# Fitting a minibinder to a TetR-like C-terminal domain

The surface this binder covers runs along one helix of the target, through a short loop and onto the helical turns beyond. It mixes charged side chains with small glycine and alanine residues, and it belongs to a tetracycline repressor-like C-terminal domain-containing protein from Actinomycetes.

Target sequence: MDIAFVDAELGRVCNSDAARRARFGSEAAATLHRRLGEIAAATHLADLRHVASARLRSGPPDDRFARLVSLGVYGELLVHPRDSPPVLDQNGLLDEHSVRAVIVTAITITR

Starting minibinder, 63 residues: MANLKELREDPDFRRIVREFRELRRSAPEDGPGDIAGLRRLFAHRLHRAFPQFGVSELEKLLQ

A model of the two together, with the target as the first chain:
């Protein structure tokens, strides 16, 4: 699925192997690269649930459509569906099968 | 009567398998479950491109 970034600097860093390593360190950068590749390879957001280590889960309570994607011990990605408004399922929750593009809004490194 | 030999020679199949292998090598090993998850993700992608083959069947071709 399509990946956009909330700002150009985040996009520049995530799209360069050297910039990822310089900003986040080699181990976190390698995990980030793989996770972004998995997101890119997925047809829609629901497909990412096949990747257990991504631990796809709800974001902060004030952003009901945001999702967290794990970077293992190194941190997490915060992503949001690009559609505005997002498509809801029959329970009024985000329809993850409808999400074909995401915006990376934050990267948090904890190691 | 799906023909696995013709599938393995298909340029789109080869491209998707190459993407899988590159991604598998591009990050630190996360463990056997994560490789299985990546294989499952790509098996579903292959199934959408080649719906005449089952997901489990395609998963076996992702080494």
């Amino acid at each position: 699925m399509d990946i956009a970034f909330v700002d150009a600097e985040l996009g520049r860093v995530c799209n360069s192997d050297a910039a990822r390593r310089a900003r986040f360190g080699s181990e976190a950068a390698a995990t980030l690269h793989r996770r972004l590749g998995e997101i890119a390879a997925a047809t829609h957001l629901a497909d990412l649930r096949h990747v257990a280590s991504a631990r796809l889960r709800s974001g902060p309570p004030d952003d009901r459509f945001a999702r967290l994607v794990s970077l293992g011990v190194y941190g997490e990605l915060l992503v949001h569906p690009r559609d505005s408004p997002p498509v809801l399922d029959q329970n009024g929750l985000l329809d993850e099968h409808s999400v074909r593009a995401v915006i990376v809004t934050a990267i948090t490194i904890t190691r | 009567m799906a023909n696995l030999k013709e599938l393995r020679e298909d340029p789109d199949f080869r491209r998707i398998v190459r993407e899988f292998r590159e991604l598998r090598r591009s990050a630190p090993e996360d463990g056997p479950g994560d490789i299985a998850g990546l294989r499952r993700l790509f098996a579903h992608r292959l199934h959408r491109a080649f719906p005449q083959f089952g997901v489990s069947e395609l998963e076996k071709l992702l080494q």

All structures and effects on binding described here are computed, not measured.

In the starting model, the binder's second helix sets Leu23, Ala27 and Asp30 around the target's Arg34. Binder Asp34, in the following loop, hydrogen-bonds to target Ser53. The third helix lays Leu41 against the target's Glu38, Ala42 and Asp47, while its neighbors reach target Ala41, Thr43 and His50. Every mutation is in the binder, and each variant is built on and compared with the best design so far.

## The loop and the two contacting helices

Asp34→Gln/Arg40→Asp is predicted to impair binding severely. Asp34 had hydrogen-bonded to the backbone and side chain of target Ser53, and Arg40 had rested on target His50. The variant lengthens one side chain and reverses the other's charge, but it cannot be placed reliably on the target, so the cause is unclear.

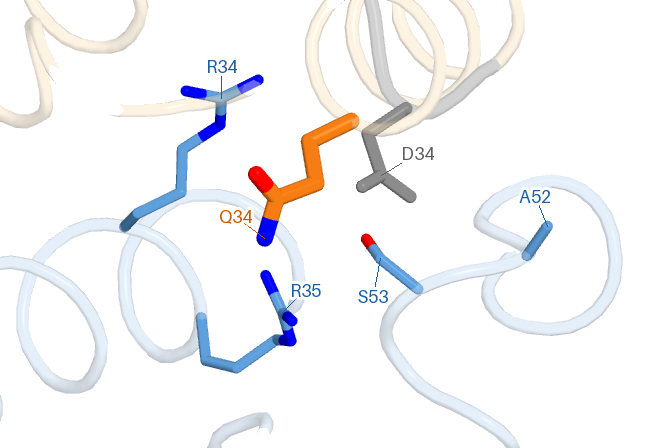
Asp34→Gln near target Arg34, Ala52 and Ser53, with the old side chain in gray, the new one in orange and target residues in blue. These views use one predicted model apiece and draw its polar contacts as dashes; only those that persist from model to model count as bonds in the text.

Leu23→Gln/Ala27→Trp/Leu41→Lys is strongly disfavored by the calculation. The two leucines had both touched target Glu38, and Ala27 had sat against target Arg34. No dependable complex emerges, plausibly because two nonpolar contacts turn polar while a large ring replaces a methyl group.

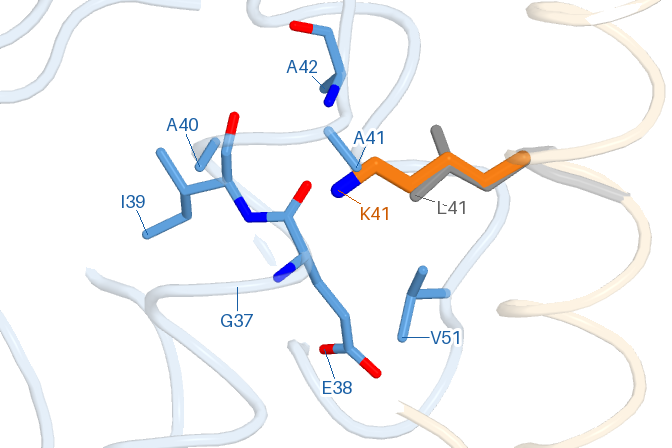
Leu41→Lys, with the variant laid onto the earlier pose, beside target Glu38, Ala41, Ala42 and Val51.

Arg48→His is expected to enhance affinity greatly, and it is carried forward. Arginine had made a hydrogen bond to target Thr43 and a salt bridge with target Asp47. Histidine keeps only the packing against Thr43, while binder Leu41 gains a contact with target Val51. A compact, mostly neutral ring may let the third helix settle more snugly, outweighing the lost polar bonds.

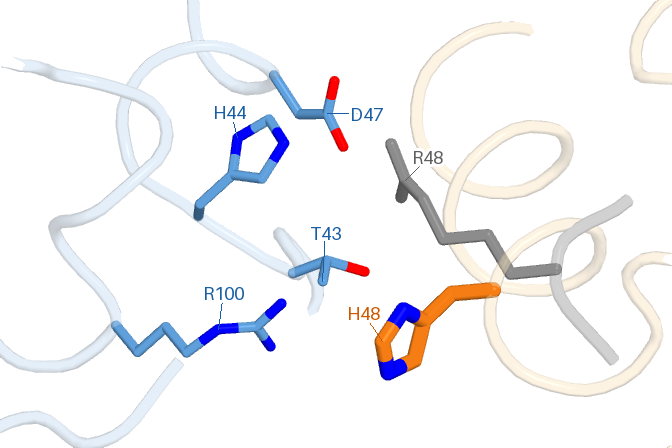
Arg48→His beside target Thr43, Asp47 and Arg100.

Lys5→Glu/Arg8→Lys/Glu19→Met is predicted to improve binding, and all three mutations are kept. Positions 5 and 8, in the first helix, have no lasting contact with the target before or after. Glu19 had none either, but methionine reaches target Ala41. This added nonpolar contact is the likeliest explanation, although it is not tested alone.

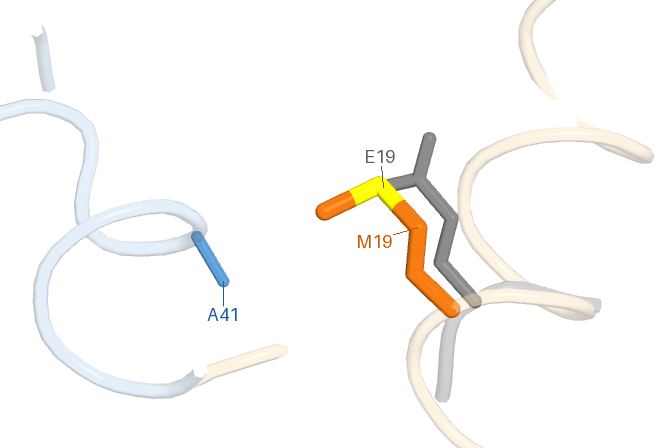
Glu19→Met next to target Ala41.

## Around the target's Thr43 and Arg34

The calculation disfavors Asp34→Thr/His48→Glu. Threonine gives up the hydrogen bond and packing with target Ser53 and only grazes target Arg34. Glu48 stays against target Thr43 and adds a salt bridge to target Arg100, but that new charge pair is evidently not enough to make the combination pay.

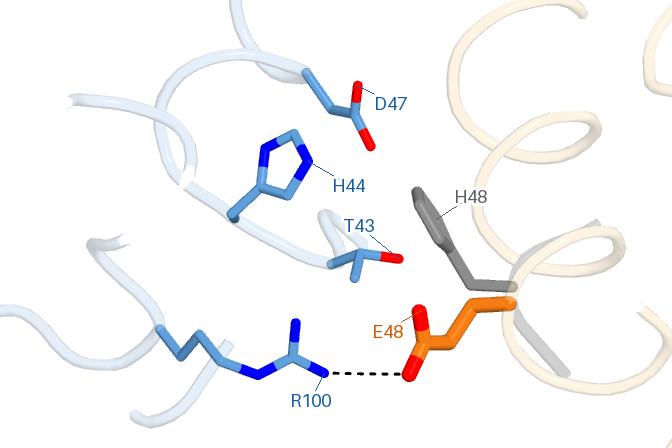
His48→Glu near target Thr43, Asp47 and Arg100.

Leu23→Trp/Ala27→Gln/Asp30→Trp is expected to reduce affinity sharply. All three original residues had met target Arg34, two by packing and Asp30 through a salt bridge. The variant has no trustworthy bound arrangement. Two tryptophans may be too bulky this close to the target helix, and the arginine also loses its acidic partner.

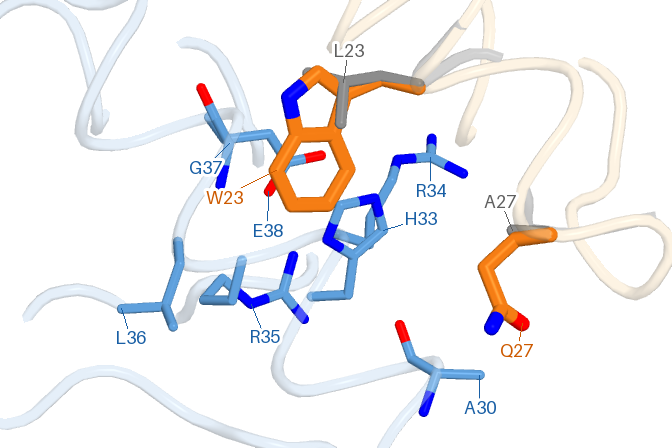
Leu23→Trp and Ala27→Gln, laid onto the earlier pose, near target Arg34, Gly37 and Glu38.

Met19→Gln/His48→Glu is predicted to impair binding. Glutamine is about as long as methionine but polar, and it loses the contact with target Ala41. Glu48 again touches target Thr43 and pairs with target Arg100. Both variants with this salt bridge fall behind, though each also gives up a contact elsewhere, so the glutamate cannot be blamed alone.

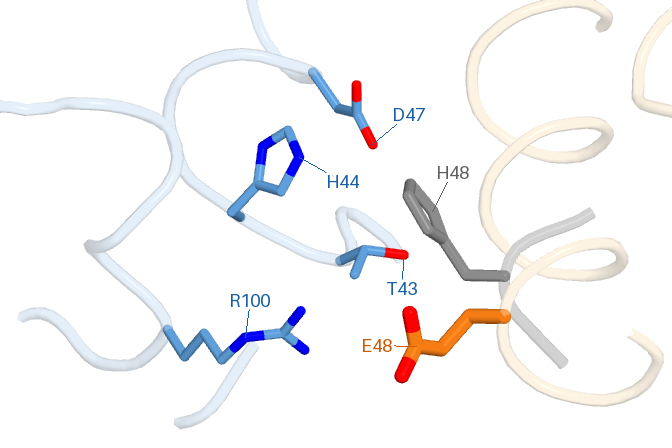
His48→Glu with target Thr43, His44, Asp47 and Arg100.

## The loop and its neighbors

Pro28→Glu/Pro32→Glu is favored by the calculation and becomes the best design so far. Neither proline had held a contact with the target. Glu28 makes none, and Glu32 only brushes target Arg34 and Ser53. Nearby, binder Ser26 gains a hydrogen bond to target Arg34, while binder Asp34 loses its bond to target Ser53. Proline restricts the backbone, so replacing these two may let the segment readjust, and the added negative charge may also suit the arginine.

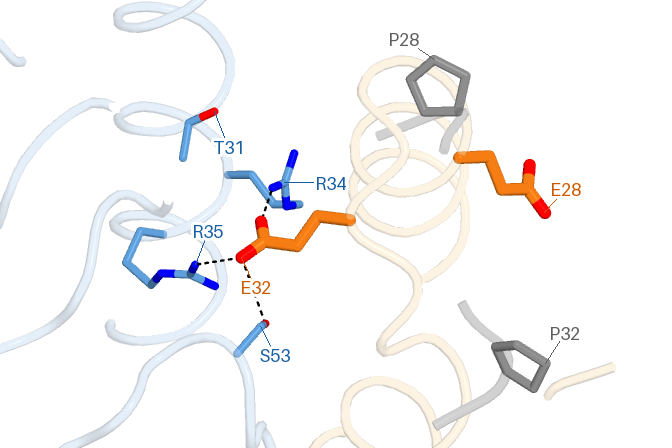
Pro32→Glu and Pro28→Glu, with the old binder laid onto the new pose, near target Thr31, Arg34 and Ser53.

For Asp34→Gln/Arg45→Ile, the prediction is a large loss of affinity. Position 34 trades a hydrogen bond to the backbone of target Ala52 for one to target Ser53. Ile45 lies against target Ala41 and Ala42, where arginine had hardly touched the surface, and binder His48 gains a bond to target Asp47. However, binder Leu23 and Ala27 both come off target Arg34, which suggests that gains on the third helix cannot repay a loosened second helix.

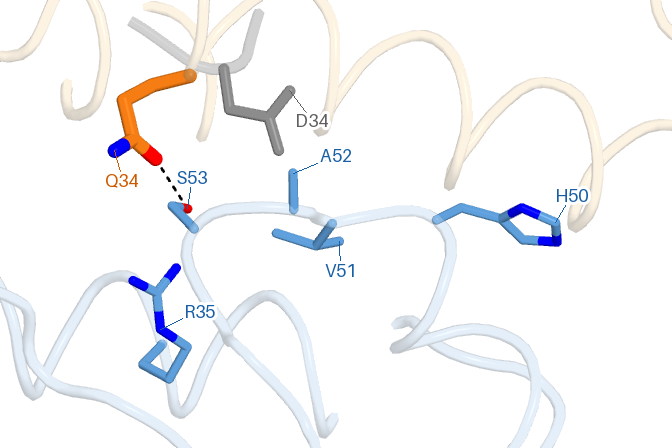
Asp34→Gln beside target His50, Ala52 and Ser53.

## The second helix against the target's Arg34

Leu23→Ser/Ala27→Glu is expected to reduce affinity. Leucine had spanned target Arg34, Gly37 and Glu38, whereas serine reaches only Glu38, with a hydrogen bond. The binder shifts, and position 27 leaves target Arg34 to bond with target Ala52 and Ser53. Other contacts form too, but binder Asp30 loses its salt bridge, Asp34 its backbone bond and Leu38 its packing against target Glu38. The new polar bonds seem a poor substitute for the earlier fit.

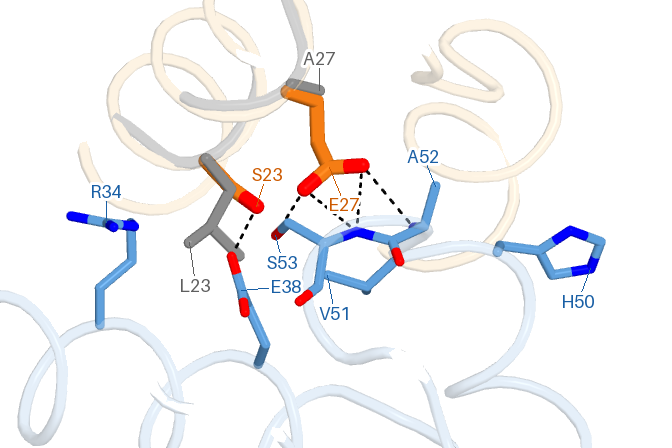
Ala27→Glu and Leu23→Ser, with the old binder laid onto the new pose, near target Arg34, Glu38, Ala52 and Ser53.

Leu23→Val/Ser26→Thr/Ala27→Ser is predicted to impair binding greatly. The shorter valine retains only target Gly37. Threonine still leans on target Arg34 but lacks the hydrogen bonds that Ser26 made through its side chain and backbone, and Ser27 scarcely reaches that arginine. Each substitution is chemically modest, yet together they appear to undo much of this helix's grip.

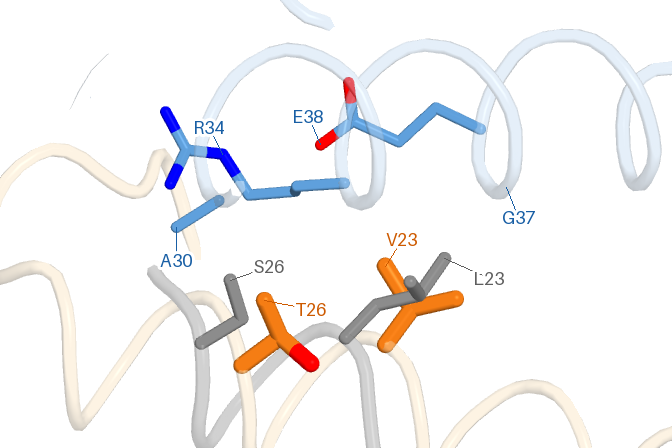
Leu23→Val and Ser26→Thr facing target Arg34, Gly37 and Glu38.

Leu23→Met/Ser26→Arg/Arg40→Leu is disfavored by the calculation. Methionine keeps target Gly37 and Glu38 but not Arg34, and Arg26 gives up serine's hydrogen bonds for a glancing contact with target His33. Leu40 touches target His50, as arginine did. The third helix gains some contacts, but binder Ala27 and Leu38 lose their packing. A positive charge beside the target's arginine may contribute to the loss.

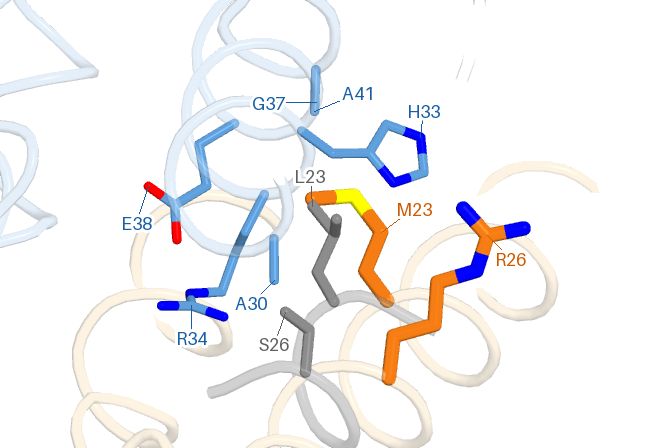
Leu23→Met and Ser26→Arg near target His33, Arg34, Gly37 and Glu38.

## Across the loop and its flanking helices

Glu32→Asp leaves predicted binding about the same and is not adopted. Glutamate had skimmed target Arg34 and Ser53, and aspartate skims only Ser53, while binder Asp30 adds packing against target Arg34. With the charge preserved, side-chain length seems to matter little at this peripheral site.

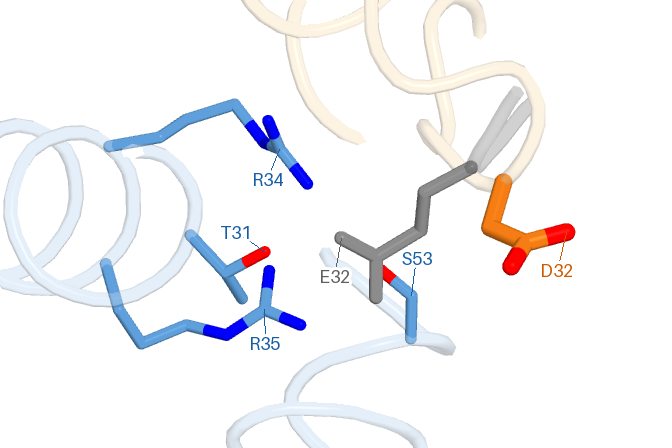
Glu32→Asp near target Thr31, Arg34 and Ser53.

Leu41→His is expected to reduce affinity substantially. Leucine had nestled among the target's Glu38, Ala42, Asp47 and Val51. Histidine keeps these neighbors, adds target Leu48 and bonds to the backbone of Glu38, while binder Arg40 comes off target His50. The contacts alone do not explain so large a drop. Burying a polar ring in place of leucine probably costs more than the new bond returns.

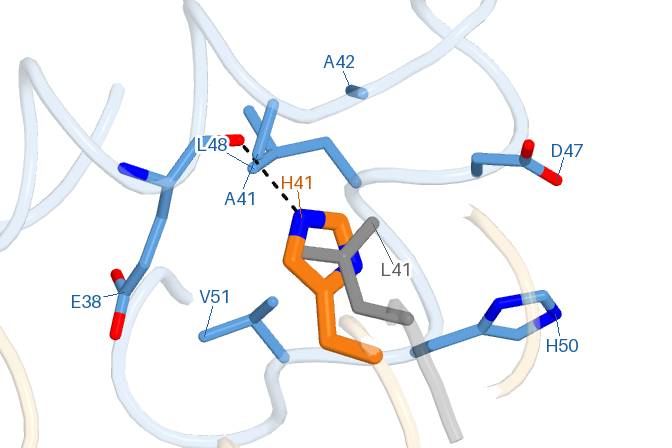
Leu41→His among target Glu38, Ala42, Asp47, Leu48 and Val51.

The calculation strongly disfavors Glu32→Ser/Phe42→Trp. Glu32 had been at the fringe of the interface, while Phe42 had pressed on target Ala41. The variant yields no reliable placement. Crowding by the larger ring is one possibility, but the lost charge at position 32 could also matter.

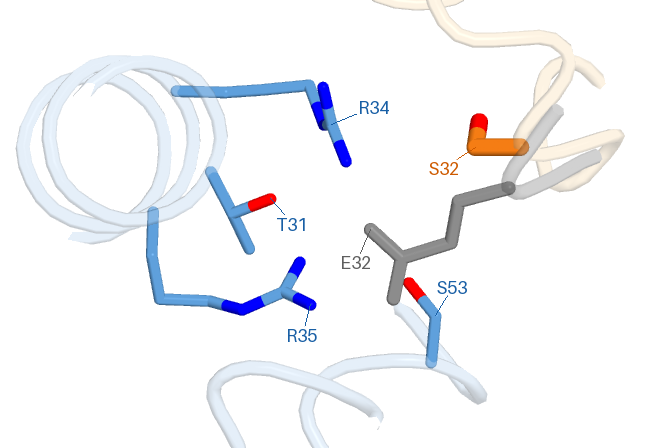
Glu32→Ser near target Thr31, Arg34 and Ser53.

Ser26→Asp/Asp30→Gly is predicted to impair binding. Asp26 only brushes target His33 and Arg34, losing serine's hydrogen bonds. Glycine removes both the salt bridge to target Arg34 and a hydrogen bond to target Thr31, and binder Ala27 slips off the arginine. Moving the negative charge one helical turn apparently fails to reproduce the geometry.

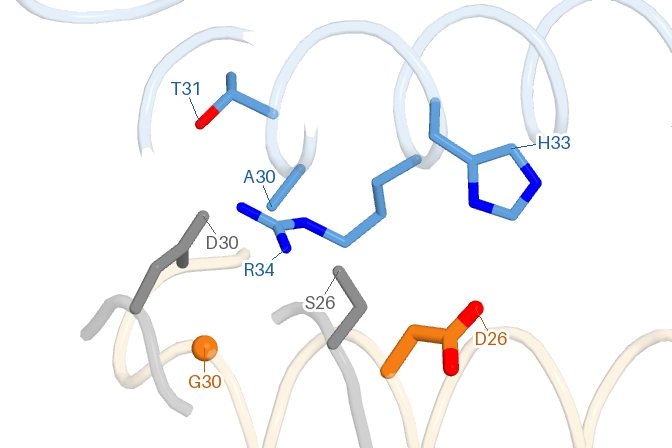
Ser26→Asp and Asp30→Gly beside target Thr31, His33 and Arg34.

## The whole interface

The best design overall carries Lys5→Glu/Arg8→Lys/Glu19→Met/Pro28→Glu/Pro32→Glu/Arg48→His. It is predicted to bind far better than the starting design, with a confidently modelled interface.

Final sequence: MANLEELKEDPDFRRIVRMFRELRRSAEEDGEGDIAGLRRLFAHRLHHAFPQFGVSELEKLLQ

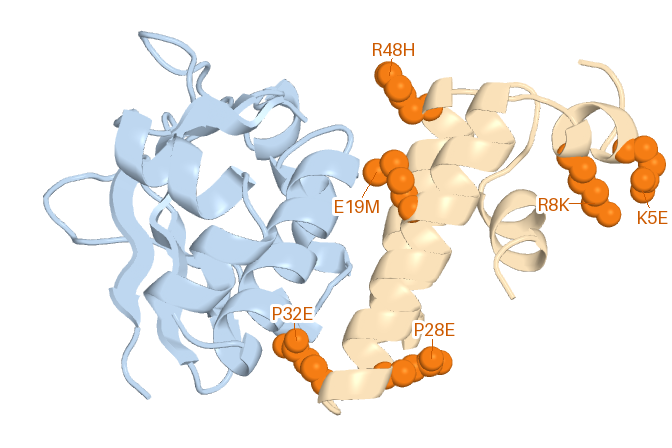
The final complex, with the target in pale blue, the binder in pale orange and side chains that differ from the start as orange spheres.

The predictions favor a nonpolar center, with binder Leu23 over the target's Arg34, Gly37 and Glu38, Leu38 against target Glu38, and Leu41 beside target Ala42 and Val51. Binder Met19 and Phe42 cover target Ala41. They also favor a close fit around target Arg34, made of a small hydrogen-bonding Ser26, a compact Ala27 and an acidic Asp30.

At the edges, histidine is preferred to arginine at binder position 48, against target Thr43, and glutamates at 28 and 32 are jointly preferred to prolines. Binder Asp34, bonded to the target backbone, and Arg40 and His44, against target His50, remain in place, though none is tested alone.

The calculations argue against polar replacements for Leu23 and Leu41, bulky residues around target Arg34, and changes that pull the second helix away from that arginine. An extra hydrogen bond or salt bridge is not by itself a sign of better predicted binding, especially when existing packing is lost.